Binding this site meant covering a broad, mostly helical surface of aliphatic and aromatic side chains while accommodating the polar and charged groups scattered among them. The target was a cyclic nucleotide-binding domain-containing protein from the Microgenomates group, and the binder was a 94-residue minibinder.

Target sequence: MNRDKVQEFEAFYKQFTTRSYKKGEMLIRADDDPQGIFCLKKGYVRQYTISKTGFELTLHILRPLSYFPMVWAVNGTPNVYYFEALTPVEVGRAPKDQVVNFIKDKPTVIFELLSELIEDYAESLTRIANI

Starting binder sequence: SEEERARLRRELEEAVRQLVRFGVLTREQGERLIAAFDGIPEGAEEHFAILLEAIDQAKLFPEKLPPDVSPEQVKELLQKIVRAFKEGYELAQQ

A model of the two together, with the target as the first chain:
């Protein structure tokens, strides 16, 4: 069991101030540039988008420890999601460039992040199929 | 070993080919994934970037999957790609 490698990314976030959000507060809006990459330490965050017809489409409920928005950080594509606190939440927030520099030489961190993303994908499809 | 890496590369190629056929990956993304595998142990960010985008798009547009392709098939193929890279990096450490 290789807990030291899993803990590296978590430890990286210890250098950043813990920030709090109340239930219902928006951590990231789809039409804004994100202020950094969040690490969800406590609570639950809803990731959703709004269709052209105005319906909210919930893609995932993020739980500790989740990191978002990674597509914006890694690929440079504009963020298209809202991230809303469903409960009181505590997060760390790291600058994009520092996160990218931290992970680019760490394949084990990348494998853990991808494994979580694939499981989140499967979970989101289950929720869609049940609607 | 060289034999193990060749097996991983074949498994990766098959998974990539299927995901391109299903529209989850573009041909260019598939080519980039194979090139990234051949470049192990270079930095790992390239396959991460490609898979992030593919998964993100698959979540946004689930209706784009062919009707005879299940989301579970896509998950399994993505897991095969990640495993191939993980084992490829492990072999490079030997």
């Amino acid at each position: 069991m290789n807990r030291d490698k899993v803990q590296e990314f978590e430890a990286f976030y210890k250098q950043f101030t813990t920030r709090s959000y109340k239930k219902g507060e928006m951590l990231i809006r789809a039409d804004d540039d994100p202020q950094g990459i969040f690490c969800l330490k406590k609570g639950y965050v809803r990731q959703y988008t709004i269709s052209k017809t105005g319906f909210e489409l919930t893609l995932h409920i993020l739980r500790p420890l989740s990191y978002f928005p990674m597509v914006w950080a890694v690929n440079g594509t504009p963020n298209v999601y809202y991230f809303e606190a469903l409960t009181p939440v505590e997060v760390g927030r790291a600058p994009k460039d520092q996160v990218v520099n931290f992970i680019k030489d760490k394949p084990t961190v990348i494998f853990e992040l991808l494994s979580e993303l694939i499981e989140d994908y499967a979970e989101s499809l289950t929720r869609i199929a049940n609607i | 070993s060289e034999e193990e890496r060749a097996r991983l590369r074949r498994e990766l190629e098959e998974a990539v080919r299927q995901l391109v056929r299903f529209g989850v990956l573009t041909r260019e993304q598939g080519e980039r994934l194979i090139a990234a595998f051949d470049g192990i142990p270079e930095g790992a960010e390239e396959h991460f970037a490609i898979l992030l985008e593919a998964i993100d798009q698959a979540k946004l547009f689930p209706e784009k999957l062919p009707p005879d392709v299940s989301p579970e098939q896509v998950k399994e193929l993505l897991q095969k790609i990640v495993r191939a890279f993980k084992e490829g990096y492990e072999l490079a450490q030997q």

All structures and effects on binding described here were computed, not measured. The starting binder met the target through its third and fourth helices. Each step made substitutions in the parent sequence, meaning the best binder up to that point, and was ranked against it.

## Step 1: F48W and Q79D

F48W with Q79D ranked far worse than the parent sequence. On binder helix 3, Phe48 had filled a pocket formed by target Met70, Val74, Ile103, Ile110, Leu113 and Leu114, and tryptophan kept all of these except Leu113. On helix 4, Gln79 had rested against target Ile118, which aspartate only grazed. An oversized ring or a carboxylate beside a nonpolar surface could each have been responsible.

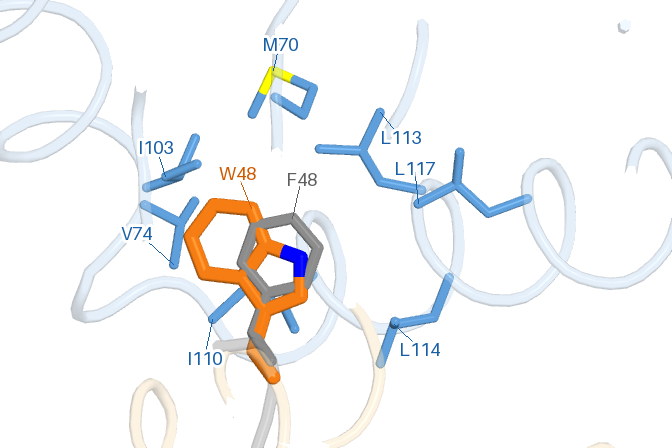
F48W among target Met70, Val74, Ile103, Ile110, Leu113 and Leu114, with the old side chain gray, the new one orange and target residues blue. In every panel, a dashed line is a polar contact in that particular model; the text follows the consensus of the predictions, so the two can differ.

## Step 2: L60E and Y89L

Pairing L60E with Y89L also gave a far worse rank. Binder Leu60 on helix 3 had touched target Tyr81, while binder Tyr89 on helix 4 had covered target Pro107 and Phe111. Neither replacement held a stable contact, and the binder shifted, losing contacts with target Met70 and Lys104 too. The original residues may have steadied opposite ends of the interface.

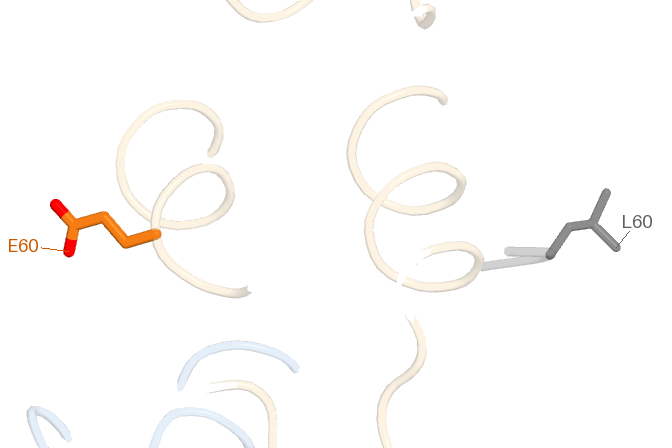
L60E, with the old binder laid onto the new pose and no target residue near enough to draw.

## Step 3: L52F and V74L

The variant carrying L52F and V74L ranked worse. Binder Leu52, midway along helix 3, had contacted target Met70, Val71, Val74 and Leu117; phenylalanine exchanged target Val74 for Leu114. At binder position 74, leucine touched target Tyr121 as valine had. With similar packing before and after, the contacts did not clearly explain the decline.

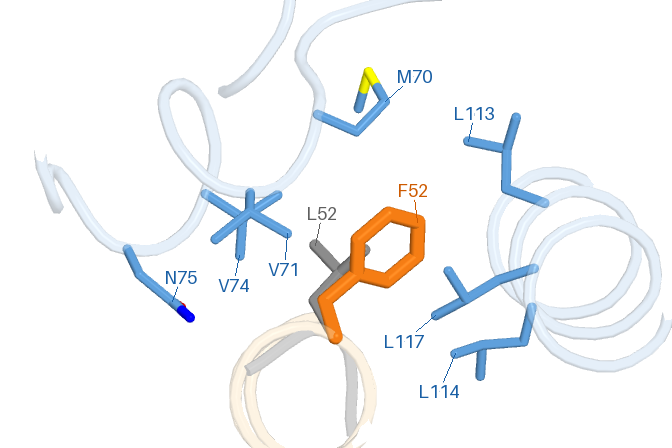
L52F beside target Met70, Val71, Val74, Leu114 and Leu117.

## Step 4: F48D, K59N and L65P

Together, F48D, K59N and L65P ranked far worse. Binder Asp48 gave up the pocket that phenylalanine had occupied and only brushed target Phe111. Binder Asn59 lost the lysine's packing against target Tyr121, the loop proline lost the leucine's faint contact with that ring, and the binder moved. Burying a carboxylate among hydrocarbons is costly, so F48D was a likely cause, although it was not tested alone.

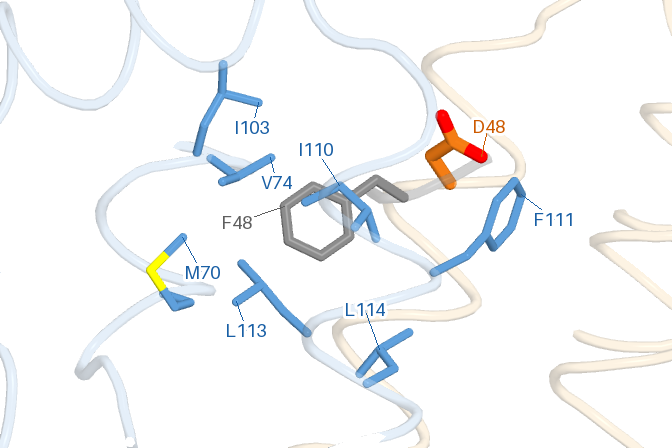
F48D with target Met70, Val74, Ile103, Ile110, Phe111 and Leu114.

## Step 5: F48I, L52Y and K86V

A far worse rank followed from F48I, L52Y and K86V. Binder Phe48 and Leu52 had shared the nonpolar patch around target Met70 and Val74, and binder Lys86 had lain against target Phe111. The variant could not be placed reliably, so its contacts were unknown. Isoleucine may have underfilled the pocket, or the tyrosine hydroxyl may have lacked a partner.

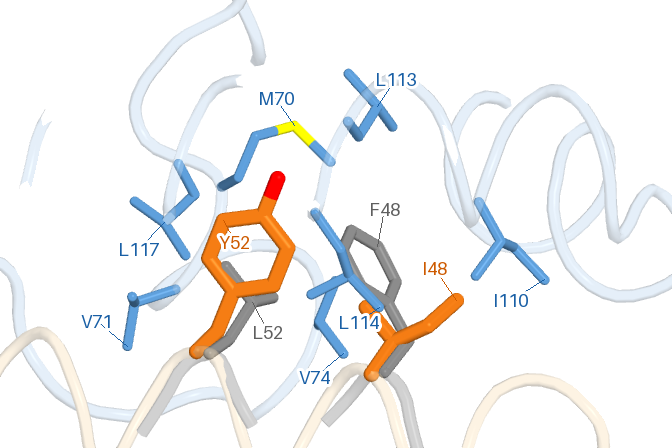
L52Y and F48I near target Met70, Val71, Val74, Ile110, Leu114 and Leu117.

## Step 6: K59R and Y89F

K59R with Y89F ranked better, and both substitutions entered the parent sequence. Binder Lys59 had contacted only target Tyr121. Arginine kept that contact, reached target His60 and formed a salt bridge with target Asp120, interactions suited to its flat, charged tip. Binder Phe89 covered target Pro107 and Phe111 as tyrosine had, so the hydroxyl appeared dispensable.

Elsewhere, binder His47 gained target Phe111 and Leu114, while binder Leu52 lost target Val71 and binder Leu60 lost target Tyr81. The improvement could not be assigned to either substitution alone.

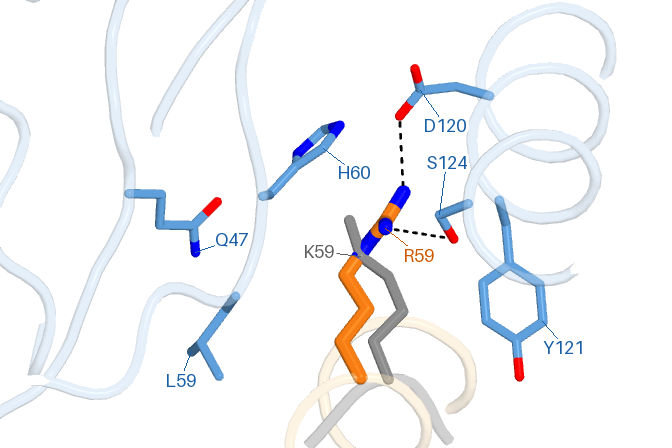
K59R with target Leu59, His60, Asp120 and Tyr121.

## Step 7: L60Q and K86E

With L60Q and K86E, the design ranked far worse than the new parent sequence. Binder Leu60 had been touching target Leu59, and binder Lys86 had lain along target Phe111 while forming a salt bridge with target Glu112. No dependable arrangement emerged for the variant. Glutamate would be expected to turn that attraction into repulsion, and glutamine to be a poorer partner for leucine.

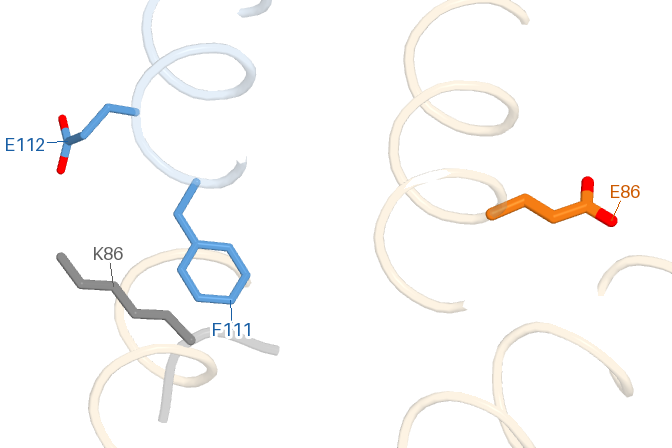
K86E beside target Phe111 and Glu112, with the variant laid onto the earlier design's pose.

## Step 8: H47F and K86R

H47F and K86R left the rank about the same and were not retained. On binder helix 3, Phe47 met target Phe111 and Leu114 just as histidine had. Binder Arg86 preserved both the packing against target Phe111 and the salt bridge with target Glu112. Although a few contacts changed elsewhere, each replacement seemed to do its predecessor's job.

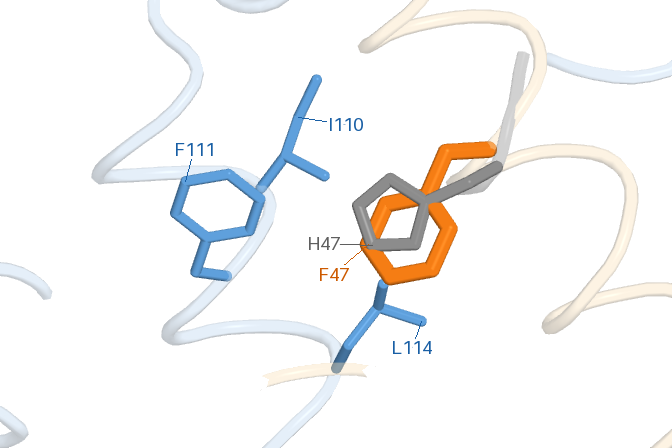
H47F next to target Ile110, Phe111 and Leu114.

## Step 9: E45P, A49E and L52F

The combination of E45P, A49E and L52F ranked far worse. Binder Pro45 still touched target Lys104, but binder Glu49 lacked the backbone hydrogen bond that alanine had made to target Asn75. Binder Phe52 gained target Val71 and Leu114 but lost Met70, and binder His47 lost its packing. Proline may also have disturbed helix 3. Both variants containing L52F had fallen in rank, which suggested, without isolating the effect, that leucine fitted better.

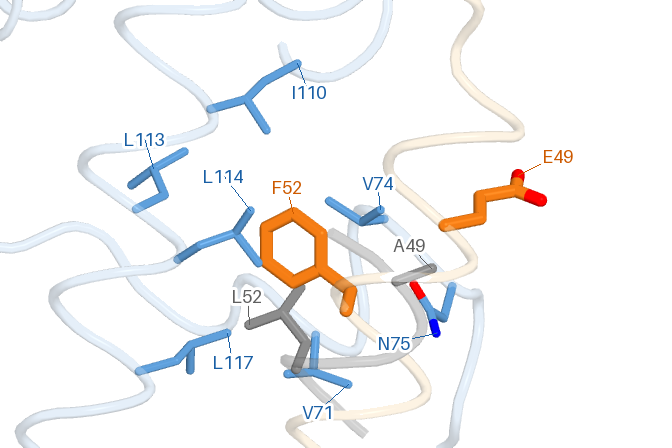
L52F and A49E with target Val71, Val74, Asn75, Leu114 and Leu117.

## Step 10: P71M and V74L

The rank was essentially unchanged by P71M and V74L, and the parent sequence stood. On binder helix 4, Met71 contacted target Tyr121 and Ala122, whereas proline had contacted target Leu125. Binder Leu74 only skimmed target Tyr121, against which valine had packed. This end of the helix appeared to tolerate some exchange of nonpolar contacts.

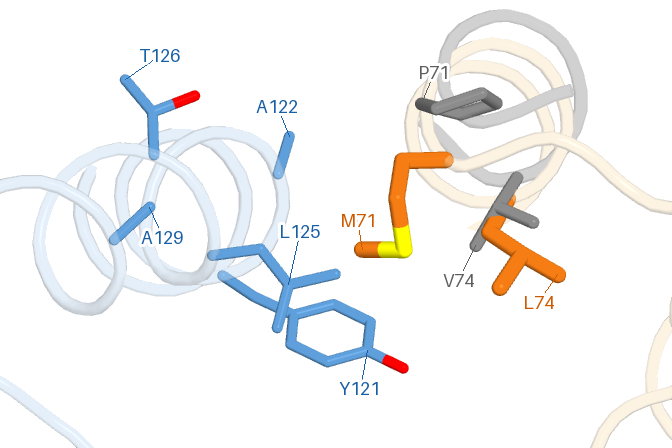
P71M and V74L near target Tyr121, Ala122 and Leu125.

## Step 11: L60V, P62I and K86P

Introducing L60V, P62I and K86P made the design rank far worse. Binder Leu60 had contacted target Leu59, binder Lys86 had engaged target Phe111 and Glu112, and the binder's loop residue Pro62 had no lasting partner. The new complex was too uncertain to interpret. Proline at position 86 would remove the positive charge and could kink helix 4, making it a plausible contributor.

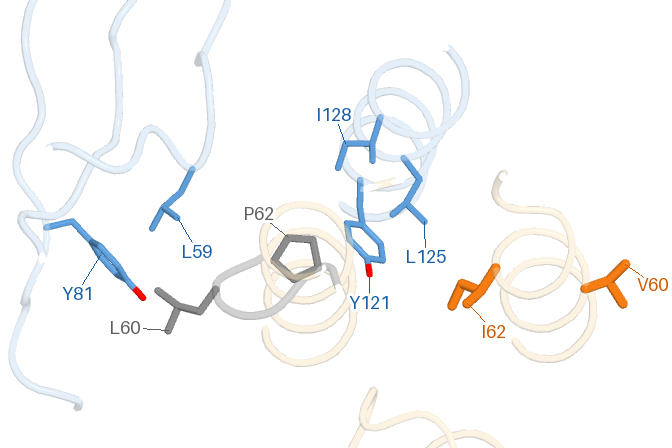
L60V and P62I near target Leu59, Tyr81, Tyr121, Leu125 and Ile128, with the variant laid onto the earlier design's pose.

## Step 12: V24R, D56K and F85Y

V24R, D56K and F85Y likewise ranked far worse, and no trustworthy placement was found. Binder Asp56 had touched target Val71 and hydrogen-bonded to target Tyr81, binder Phe85 had met target Phe111, and binder Val24 had sat in a loop without steady contact. Lysine cannot accept a hydrogen bond as aspartate can, which may have mattered, as may the hydroxyl added at position 85.

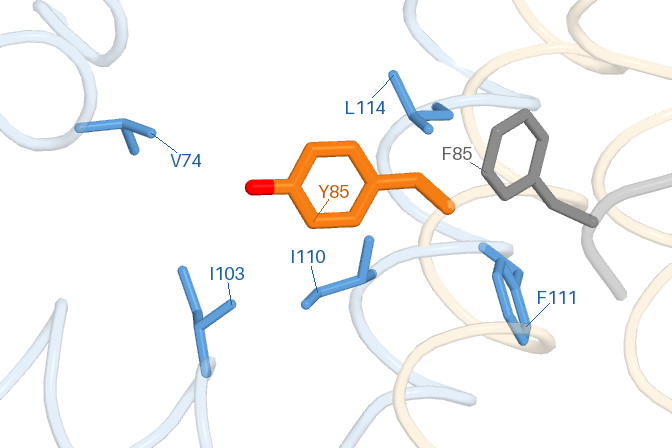
F85Y near target Ile110, Phe111 and Leu114, with the variant laid onto the earlier design's pose.

## Step 13: L52D, R59W and K75N

The design bearing L52D, R59W and K75N ranked far worse. The substitutions removed binder Leu52 from target Met70, Val74 and Leu117, along with the charges that had paired binder Arg59 with target Asp120 and binder Lys75 with target Glu119. The variant's position was unresolved, but a carboxylate facing that nonpolar patch was probably unfavorable.

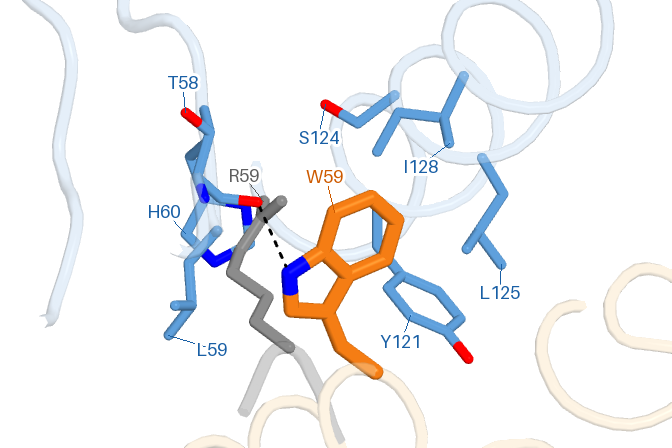
R59W with target Leu59, His60, Tyr121 and Ser124.

## Step 14: F48I, A58F and K86L

After F48I, A58F and K86L, the rank was again far worse. Binder Phe48 had occupied its pocket, binder Ala58 had touched target Tyr121, and binder Lys86 had paired with target Glu112. New contacts could not be assigned with confidence. As in step 5, isoleucine at position 48 came with an aliphatic residue at position 86, so their effects could not be separated.

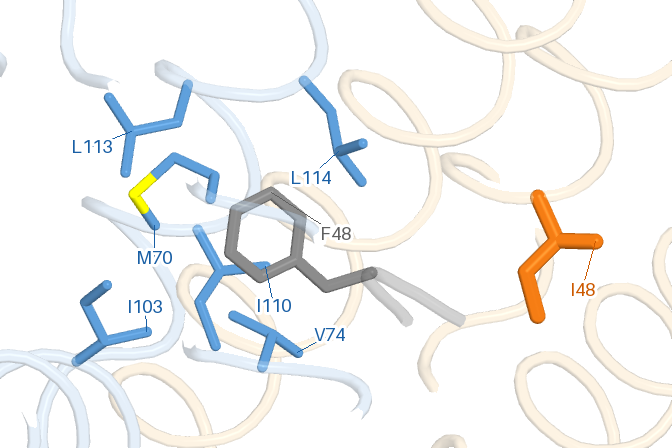
F48I among target Met70, Val74, Ile103, Ile110, Leu113 and Leu114, with the variant laid onto the earlier design's pose.

## Step 15: P62R and K75G

P62R with K75G ranked far worse. In the binder loop, where proline had held no steady contact, Arg62 made only glancing ones, including with target Leu59 and Tyr121. Binder Gly75 lost the lysine's salt bridge with target Glu119 and most of its contact with target Ile118. The binder shifted, and its Glu45 and His47 lost their packing. Glycine, a poor helix former, may also have loosened helix 4.

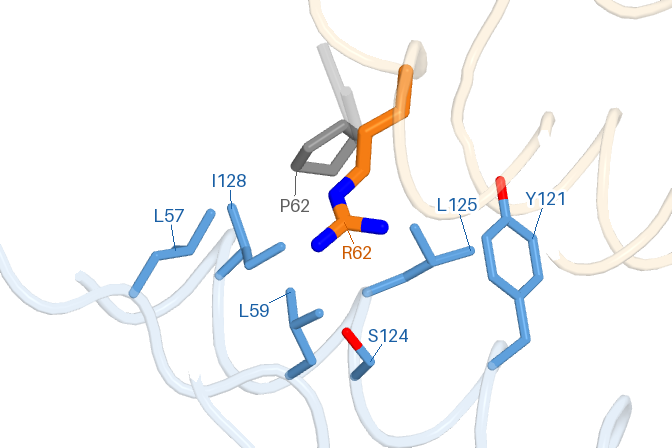
P62R near target Leu59, Tyr121, Ser124, Leu125 and Ile128.

## Step 16: P41V, E45F and A58I

P41V, E45F and A58I ranked better and were carried into the parent sequence. At the start of binder helix 3, Val41 reached target Asp105 and Pro107, where proline had made no stable contact. Binder Glu45 had touched only target Lys104, whereas phenylalanine also met target Val74, Val100, Ile103 and Ile110. Binder Ile58 kept alanine's contact with target Tyr121.

Wider nonpolar coverage beside the pocket holding binder Phe48 was a likely explanation, although no substitution was tested separately. In this complex, binder Arg59 hydrogen-bonded to target His60, and the salt bridges to target Asp120 and Glu112 were absent.

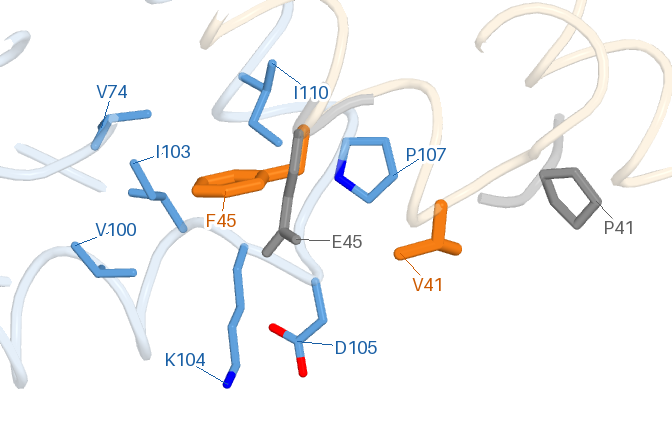
E45F and P41V with target Val74, Val100, Ile103, Lys104, Asp105, Pro107 and Ile110.

## Step 17: E53D, R59Q and K86Q

E53D, R59Q and K86Q ranked about level with the parent sequence and were not kept. Either acid at binder position 53 made only marginal contact around target Asn75. Binder Gln59 retained the hydrogen bond to target His60 and leaned on target Tyr121, while binder Gln86 stayed against target Phe111. Positive charge therefore seemed unnecessary at positions 59 and 86 in this background.

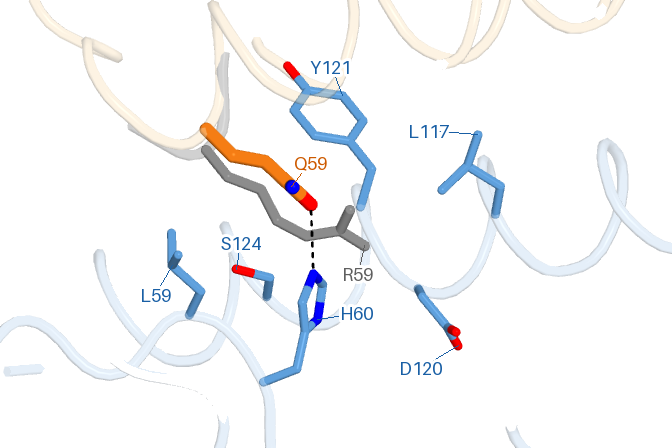
R59Q beside target Leu59, His60, Asp120 and Tyr121.

## Step 18: V41S, F48Y and I55W

Combining V41S, F48Y and I55W produced a far worse rank. Binder Ser41 lost valine's contacts with target Asp105 and Pro107, and binder Tyr48 stayed in the pocket but lost target Ile103. Binder Trp55 added target Asp120 and Tyr121 to isoleucine's contact with Leu117, including a backbone hydrogen bond to the tyrosine, but binder Arg59 separated from target His60. These losses, or a hydroxyl buried in the pocket, may have outweighed the gains.

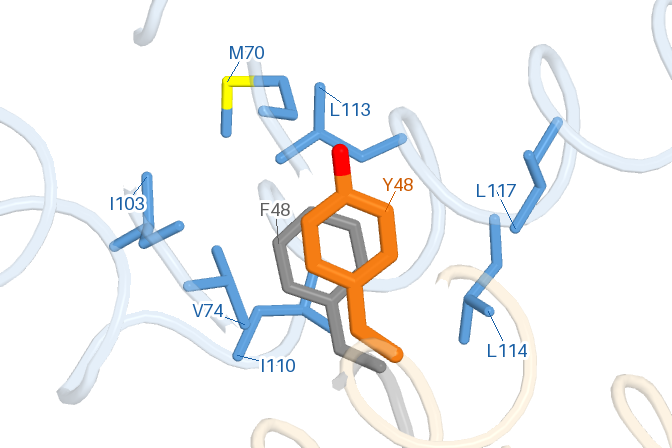
F48Y among target Met70, Val74, Ile103, Ile110, Leu113 and Leu114.

## The best design and what the predictions favored

The best design came from step 16 and carried P41V, E45F, A58I, K59R and Y89F. It ranked far better than the starting binder, and its interface was predicted with confidence.

Final binder sequence: SEEERARLRRELEEAVRQLVRFGVLTREQGERLIAAFDGIVEGAFEHFAILLEAIDQIRLFPEKLPPDVSPEQVKELLQKIVRAFKEGFELAQQ

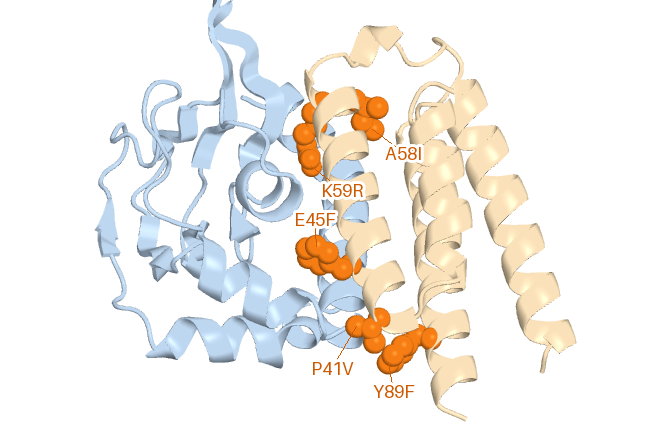
The whole final complex, with the target pale blue, the binder pale orange and side chains that differ from the start as orange spheres.

Because substitutions always came in groups, preferences at single positions remained inferences. The predictions favored a nonpolar face on binder helix 3, with Phe48 in the pocket between target Met70, Ile103 and Leu114, Leu52 beside it, and Phe45 and Val41 extending coverage toward target Val100 and Pro107. On helix 4, they favored an aromatic residue at position 89 against target Pro107 and Phe111.

Around this core, the favored designs kept binder Asp56 bonded to target Tyr81, binder Leu60 against target Leu59, and binder Lys75 paired with target Glu119. Long polar side chains suited binder positions 59 (arginine or glutamine) and 86 (lysine, arginine or glutamine). The predictions disfavored variants that replaced binder Phe48, even with another aromatic residue, put a ring or an acid at position 52, shortened Lys75, placed an acid or an aliphatic residue at position 86, or introduced proline or glycine into the contacting helices.